# Editing a nanobody against a thioredoxin-like protein

The target is a thioredoxin-like protein from Oryzihumus leptocrescens: MRSDDGRVTVELLVVRDCAHAEAAGIVLAHALAAEGLAPDFEVVLVDTAEQAQARRFVGSPSFVVDGRDLFESPDAVPGVACRVYGTARGLSGLPDESELRLALRAALED

The starting binder is a nanobody (VHH): DVQLVESGGGLVQPGGSLRLSCAASESIFRSIFMAWYRQGPGEQRELVAVISRSGLTIYADSVKGRFTISRDNAKNMVYLLMSNLRPEDTAVYYCNRLRPDPWGQGTQVTVSS

This is the structural model for those sequences.
């Protein structure tokens, strides 16, 4: 949900002690900057199954813009878990920066 | 009860250097990411540099190669070493976590001949 002043709400959802949290934040900051936005995102901890269900959180890290996961995963079950992304080089704990940038651009154009 | 104290600003000639310091409360400093922002006269606040808890860094294009962000986790301090300063670097500089609320008073950097 976009605020009345046109600001986009960007959230990085992670589990406690996520090995990819710092790298995910850096990649997200790069992608935001490349789209002309300040990297003012919230880091949100998802600690419980109830929190994961409420956020439709399917694993750490997740990238959320205006409440919507940038990498829709219709087959995934919400839960406190690690997330795997498919990339050109195979499975990874992070998306490629270029794919994150494209997903972000698509979300911002809505 | 979040506290941020920026310091080290001042008047400097073009080409000069300054080192800014930021003392942050433990609650702010426990954030995975700390950052420096700046706001020039009549401008929106903009991100300058980001540093992770382990030391990974990102810089705005306008300051790459000239500015260095660093942190001292034992002292809850973040620093910004600014070199080869230009008049367009004139701004109030603020430190914060990446979700910036609330802000400190900032520290003024003025670059003029």
């Amino acid at each position: 949900m976009r605020s009345d002043d046109g600001r986009v709400t960007v959230e990085l959802l992670v589990v406690r002690d996520c090995a990819h949290a710092e790298a995910a934040g850096i990649v997200l900051a790069h992608a935001l900057a490349a789209e002309g936005l300040a990297p003012d995102f919230e880091v949100v901890l998802v600690d419980t199954a109830e929190q994961a269900q409420a956020r439709r959180f399917v694993g750490s890290p997740s990238f959320v813009v205006d409440g919507r996961d940038l990498f829709e995963s219709p087959d995934a079950v919400p839960g406190v878990a690690c997330r795997v992304y498919g990339t050109a080089r195979g499975l990874s704990g992070l998306p490629d920066e270029s794919e994150l940038r494209l997903a972000l651009r698509a979300a911002l154009e809505d | 009860d979040v506290q941020l104290v920026e310091s080290g600003g001042g008047l400097v000639q073009p080409g000069g250097s300054l080192r800014l310091s930021c003392a942050a409360s433990e609650s702010i400093f426990r954030s995975i990411f700390m950052a420096w922002y700046r706001q020039g006269p009549g401008e929106q606040r903009e991100l300058v540099a980001v540093i992770s808890r382990s030391g990974l860094t990102i810089y705005a294009d306008s300051v790459k190669g000239r500015f260095t962000i660093s942190r001292d986790n034992a002292k809850n301090m973040v620093y910004l070493l600014m070199s080869n300063l230009r008049p367009e670097d004139t701004a109030v500089y603020y430190c914060n976590r990446l979700r910036p609320d609330p802000w400190g008073q900032g520290t003024q950097v003025t670059v003029s001949s």

The site on the target has three parts. A helix supplies Ala21, Glu22, Ala23, Gly25, Ile26, Ala29, His30 and Ala33, a loop supplies Pro39, Asp40 and Phe41, and a strand supplies Glu42 and Val43. Much of this surface is nonpolar, with acidic side chains among the small and hydrophobic ones.

Residues are numbered sequentially along each chain, without an antibody numbering scheme. Each step edits the nanobody's binding loops (CDR1, CDR2 and CDR3) and is compared with the template, meaning the best design so far. All structures and outcomes here are computed predictions, and real binding may differ.

Step 1. The first edits are S54A in CDR2 and R99Y in CDR3. The variant ranks lower than the starting design, which remains the template. Alanine removes a hydroxyl, and tyrosine replaces a positive charge with an aromatic ring. Neither design has a reliable placement on the target, so no particular contact can explain the difference.

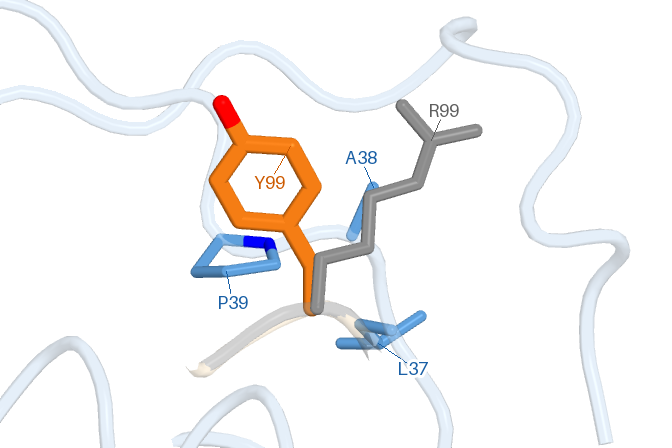
R99Y near target Leu37, Ala38 and Pro39, with the old binder laid onto the new pose; the old side chain is gray, the new one orange and target residues blue. Throughout, dashed lines are the polar contacts of just the one model drawn; the text goes by what most predictions agree on, which may be fewer bonds.

Step 2. I32Y and F33K change adjacent residues in CDR1, and the modelled interaction gets weaker. Position 32 gains bulk, while position 33 trades a hydrophobic ring for a charge that would be costly to bury. The binding geometry is uncertain before and after, so that cost is only a possible cause.

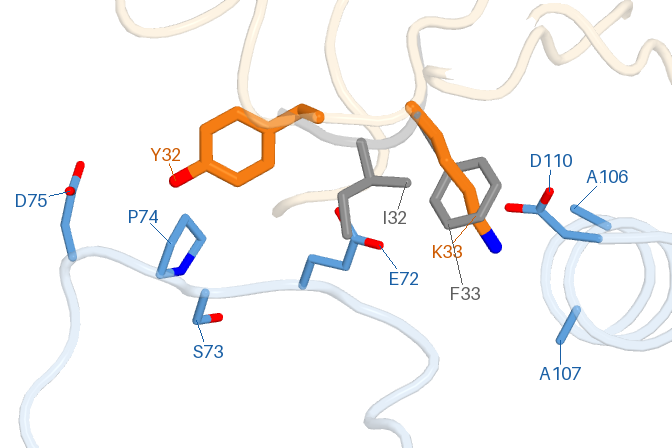
I32Y and F33K, with the old binder overlaid on the new pose, near target residues including Glu72, Pro74, Asp75 and Asp110.

Step 3. With R53G in CDR2 and L98Y in CDR3, the design ranks lower. Glycine removes a long, charged side chain and frees the backbone, and tyrosine needs more room than leucine. Without a trustworthy pose, the effects of a looser loop and a larger side chain remain guesses.

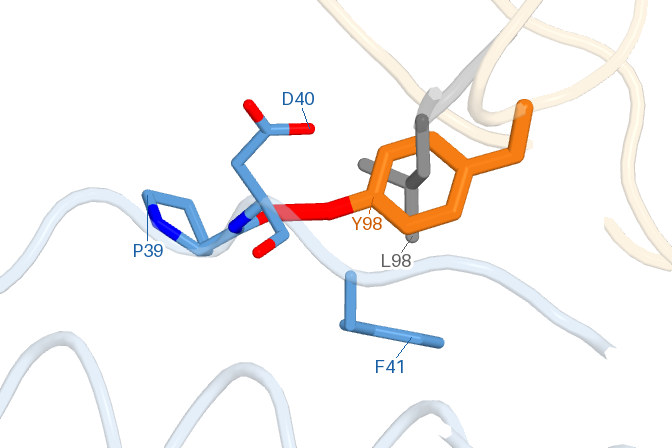
L98Y beside target Pro39, Asp40 and Phe41.

Step 4. Pairing I58N in CDR2 with R99S in CDR3 makes the modelled interaction weaker. Small polar groups replace a branched hydrocarbon and a long cation. Losing positive charge could matter at an acidic site, although the nanobody's position is too doubtful to show this.

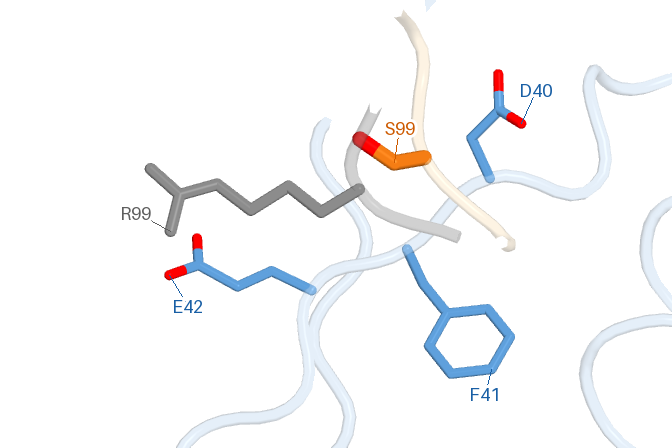
R99S beside target Asp40, Phe41 and Glu42.

Step 5. I32H in CDR1 is tried together with R99Y, and the pair ranks below the template. Both edits install rings with polar groups, and the complex remains poorly defined. Tyr99 has now fared badly with two different partners, which casts suspicion on it without isolating it.

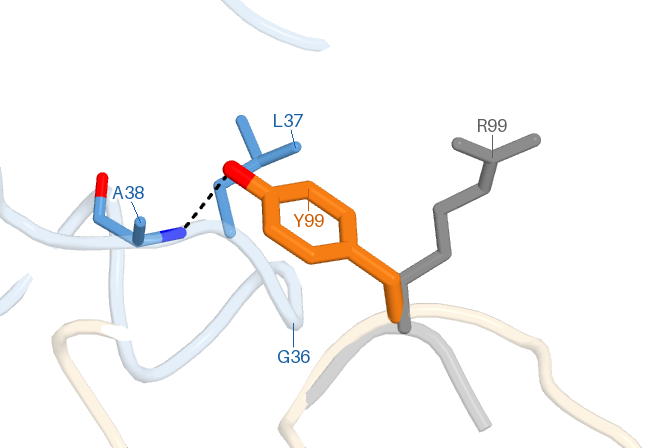
R99Y near target Gly36, Leu37 and Ala38, with the old binder superimposed on the new pose.

Step 6. Next come F33M in CDR1 and S54K in CDR2. The predicted interaction weakens. Methionine keeps position 33 hydrophobic but lacks a flat ring, and lysine adds length and charge at position 54. No clear binding mode emerges, so an extra positive charge is not enough in this pairing.

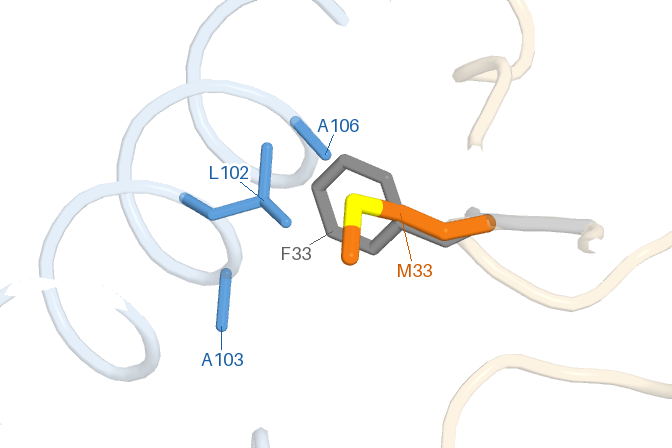
F33M near target Leu102, Ala103 and Ala106, with the old binder laid onto the new pose.

Step 7. S54R and R99L together rank lower. In effect they move an arginine from CDR3 to CDR2, leaving the net charge unchanged. This suggests that the identity of each side chain matters beyond total charge, though there are no dependable contacts to check.

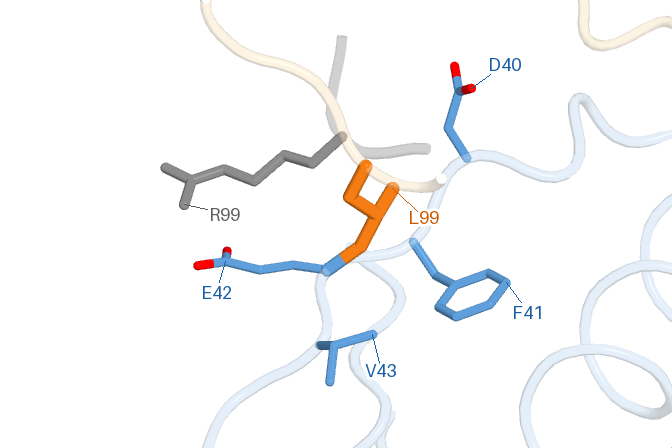
R99L beside target Asp40, Phe41, Glu42 and Val43.

Step 8. When F33W is combined with S54T, the modelled interaction gets weaker. These edits preserve an aromatic ring in CDR1 and a hydroxyl in CDR2, but enlarge both side chains. One of the positions may be sensitive to size; the placement is too uncertain to say which.

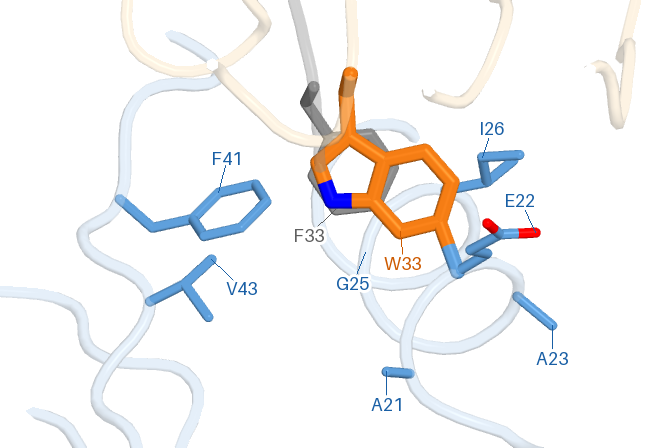
F33W among target residues including Glu22, Gly25, Ile26, Phe41 and Val43.

Step 9. A variant carrying S54Y and R99K ranks lower. Lysine retains the charge in CDR3 but lacks arginine's broad, flat array of hydrogen-bond donors. Tyrosine carries the CDR2 hydroxyl much farther from the backbone. Either could be responsible, and the prediction again leaves the pose unsettled.

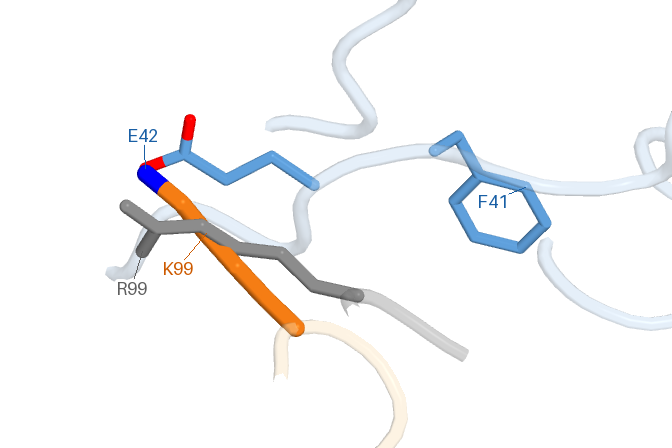
R99K beside target Phe41 and Glu42.

Step 10. L98H and R99N alter two neighbors in CDR3, giving a weaker modelled interaction. A hydrophobic residue and a charged one both become polar and largely neutral. The nanobody still finds no convincing position, leaving the cause open.

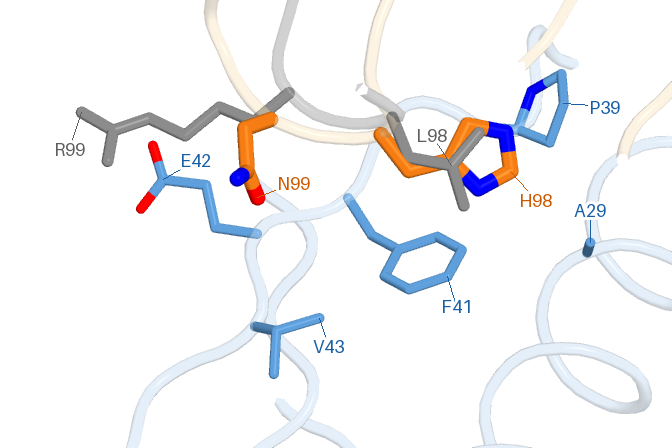
L98H and R99N with target Ala29, Pro39, Phe41, Glu42 and Val43.

Step 11. The edits are I32V in CDR1 and S52T in CDR2, and the result ranks lower. One side chain loses a carbon, while the other gains a methyl beside its hydroxyl. Even such modest edits can move the ranking, but the uncertain structures do not reveal why.

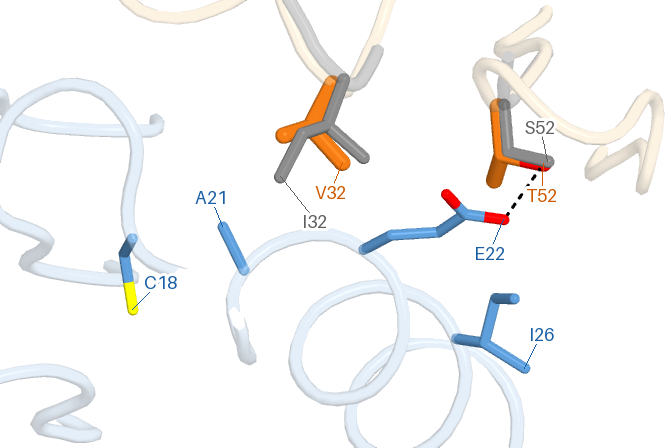
I32V and S52T near target Cys18, Ala21, Glu22 and Ile26, with the old binder overlaid on the new pose.

Step 12. F33K and R99Y are now made together. The modelled interaction gets weaker, as it does when each has other partners. The pair takes a ring out of CDR1 and a charge out of CDR3, roughly exchanging their chemistry, and yields no credible pose. The starting design is still the template.

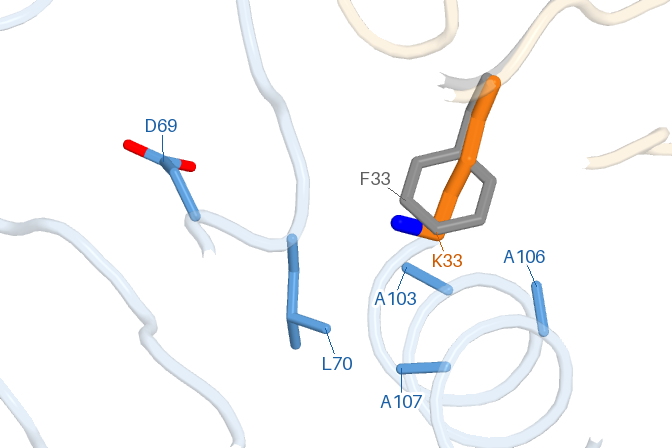
F33K near target Asp69, Leu70, Ala103, Ala106 and Ala107, with the old binder superimposed on the new pose.

Step 13. With R53K in CDR2 and L98V in CDR3, the design ranks higher. For the first time, the nanobody is placed well enough for its contacts to be read. Its Val98 rests against target Phe41, a natural hydrophobic pairing, while its Lys53 only grazes target Glu22. Step 3 edits the same positions, but this pair keeps the charge at 53 and shrinks the side chain at 98. The direct packing makes valine a plausible contributor, although the two edits cannot be separated. Both enter the template.

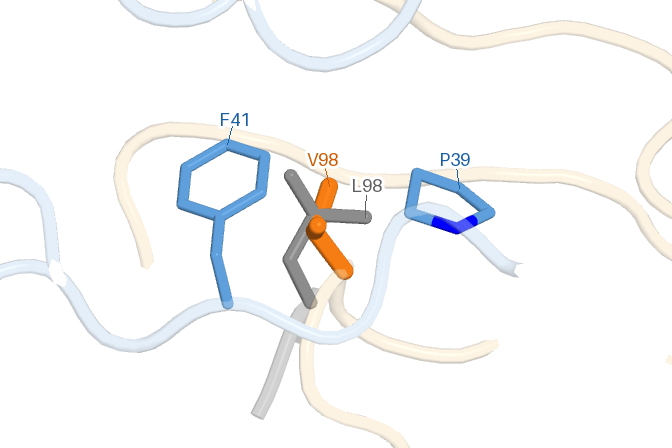
L98V beside target Pro39 and Phe41.

Step 14. S52F and G55N, both in CDR2, make the modelled interaction far weaker. In the template, Ser52 lies against target Glu22 and hydrogen-bonds to it, and Gly55 brushes the same glutamate. After the edits, the well-defined pose is gone. Phenylalanine cannot supply that hydrogen bond and probably crowds the carboxylate, while asparagine may disturb a turn that suits glycine. Neither edit is kept.

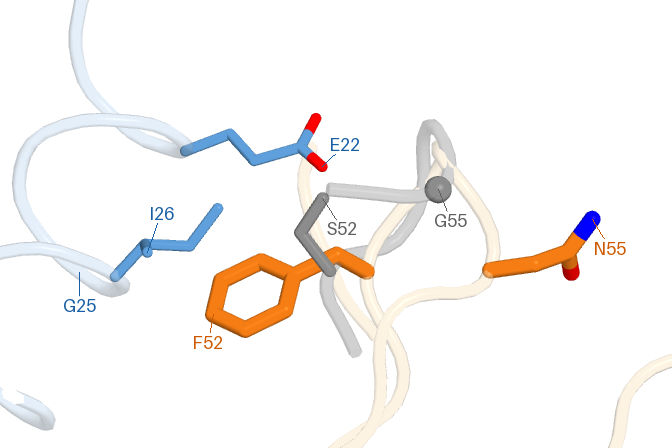
S52F and G55N with target Glu22, Gly25 and Ile26.

Step 15. CDR3 receives R99G and P100K, and the variant ranks far lower. The template's Arg99 forms a salt bridge with target Glu42 and lies along both Phe41 and Glu42, while its Pro100 makes glancing contact with target Asp40. The edited nanobody can no longer be placed with confidence. Glycine offers neither the charge nor the packing surface, and adding it while removing a proline probably leaves the loop much more flexible. A lysine one position along does not compensate, and the template stays as it is.

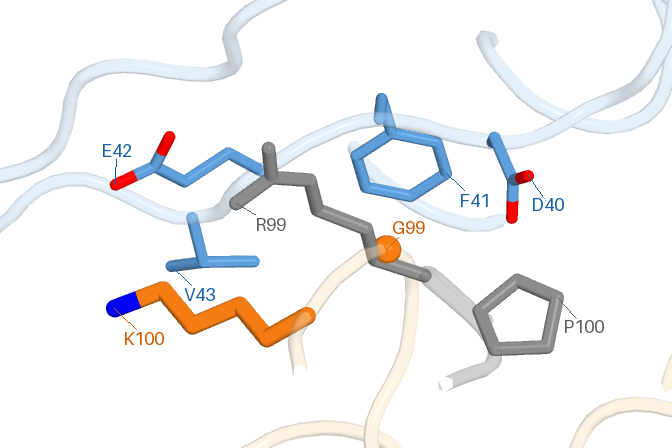
R99G and P100K with target Asp40, Phe41, Glu42 and Val43.

Step 16. Y59F in CDR2 and V98M in CDR3 make the modelled interaction far stronger. The binder's Met98 keeps the packing against target Phe41 and adds a backbone-to-backbone hydrogen bond with target Val43. Its Phe59 lightly meets target Pro39, whereas Tyr59 has no consistent contact. The whole pose shifts too: binder Ile32, Leu47 and Ile58 gain contacts with target Ala21, Asp40 and Ala29, respectively. Meanwhile binder Phe33 leaves target Ile26, and binder Leu56 leaves target Glu22 and Ala23. Valine has the same backbone groups as methionine, so the new bond probably reflects how the loop now sits. The gain belongs to the pair, and both edits are carried forward.

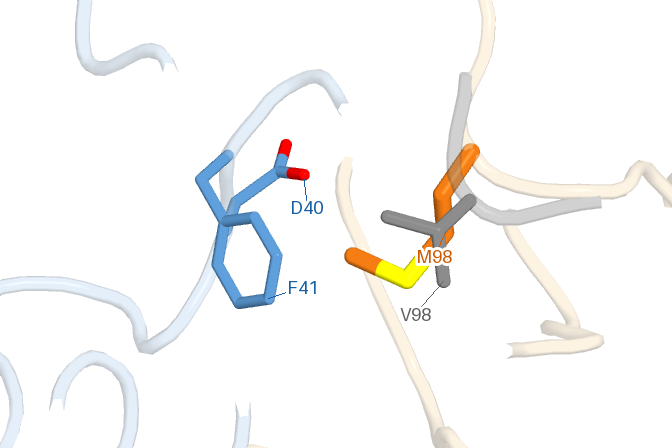
V98M near target Asp40 and Phe41, with the old binder laid onto the new pose.

Step 17. The edits I58A in CDR2 and M98N in CDR3 give a design that ranks higher. The template's Ile58 touches target Ile26, Ala29 and Pro39, whereas the smaller Ala58 sits against His30. Binder Asn98 gives up the backbone bond to target Val43 but still packs against Phe41, and it hydrogen-bonds to that residue's backbone through both its own backbone and its side chain. The pose moves again. Binder Phe33 regains target Ile26, and the framework residues Tyr37 and Leu47 meet target Pro39 and Ala29, respectively. Binder Ile32, Leu47 and Arg99 lose their respective contacts with target Ala21, Asp40 and Leu45. A reasonable inference is that less bulk at 58 lets the nanobody reseat on the helix while the amide at 98 secures the loop. Both edits are kept.

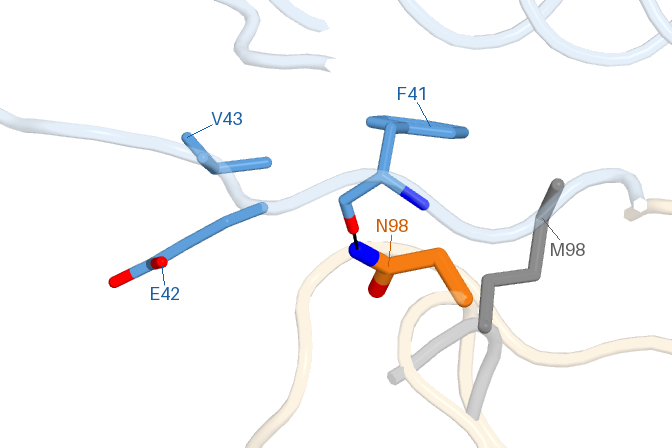
M98N near target Phe41, Glu42 and Val43, with the old binder overlaid on the new pose.

The best design overall is the one from step 17, which differs from the start by R53K, I58A, Y59F and L98N. It ranks far higher than the starting nanobody, and its interface is predicted with confidence.

Its sequence is: DVQLVESGGGLVQPGGSLRLSCAASESIFRSIFMAWYRQGPGEQRELVAVISKSGLTAFADSVKGRFTISRDNAKNMVYLLMSNLRPEDTAVYYCNRNRPDPWGQGTQVTVSS

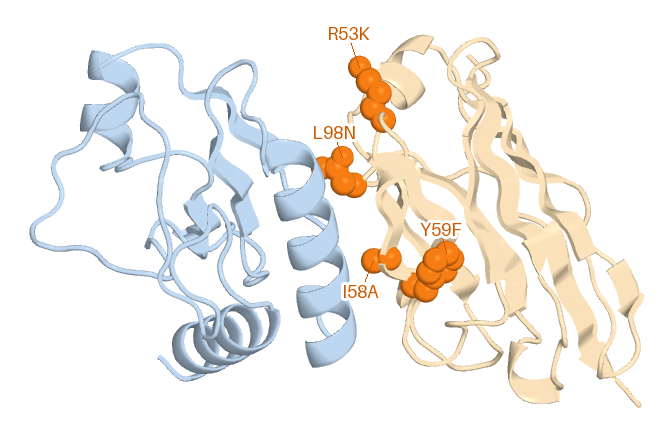
The whole final complex, with the target pale blue, the binder pale orange and the side chains that differ from the start shown as orange spheres.

On the target's helix, the predictions favor hydrophobic cover with small hydrogen-bond donors beside it. Binder Phe33 spans the site, touching Glu22, Gly25 and Ile26 as well as Phe41 and Val43. Binder Val50 and Leu56 also cover target Ile26, and the framework's Tyr37 and Leu47 extend the patch to target Pro39. Target Glu22 receives hydrogen bonds from binder Ser52 and Ser54, with Ile32 packed alongside. Farther along the helix, the favored design has a small Ala58 against target His30, which also hydrogen-bonds with binder Asp61 and the backbone of Phe59.

On the target's loop and strand, the predictions favor a residue at binder position 98 that packs against Phe41 while engaging the nearby target backbone. Methionine and asparagine both do so, which suggests that hydrophobicity is not essential there. Arginine is favored at position 99, where it pairs with target Glu42 in an earlier pose and with Asp40 in the final one. Binder Pro100 also rests against that aspartate.

The predictions disfavor larger side chains at binder positions 52 and 54, and the replacement of Ile32, Phe33, Ser54 or Arg99, even by similar residues. Because every edit comes with a partner, these cautions describe patterns across pairs. The favored binder keeps its aromatic ring, its two serines and its arginine, and combines them with a small side chain at 58 and a backbone-binding amide at 98.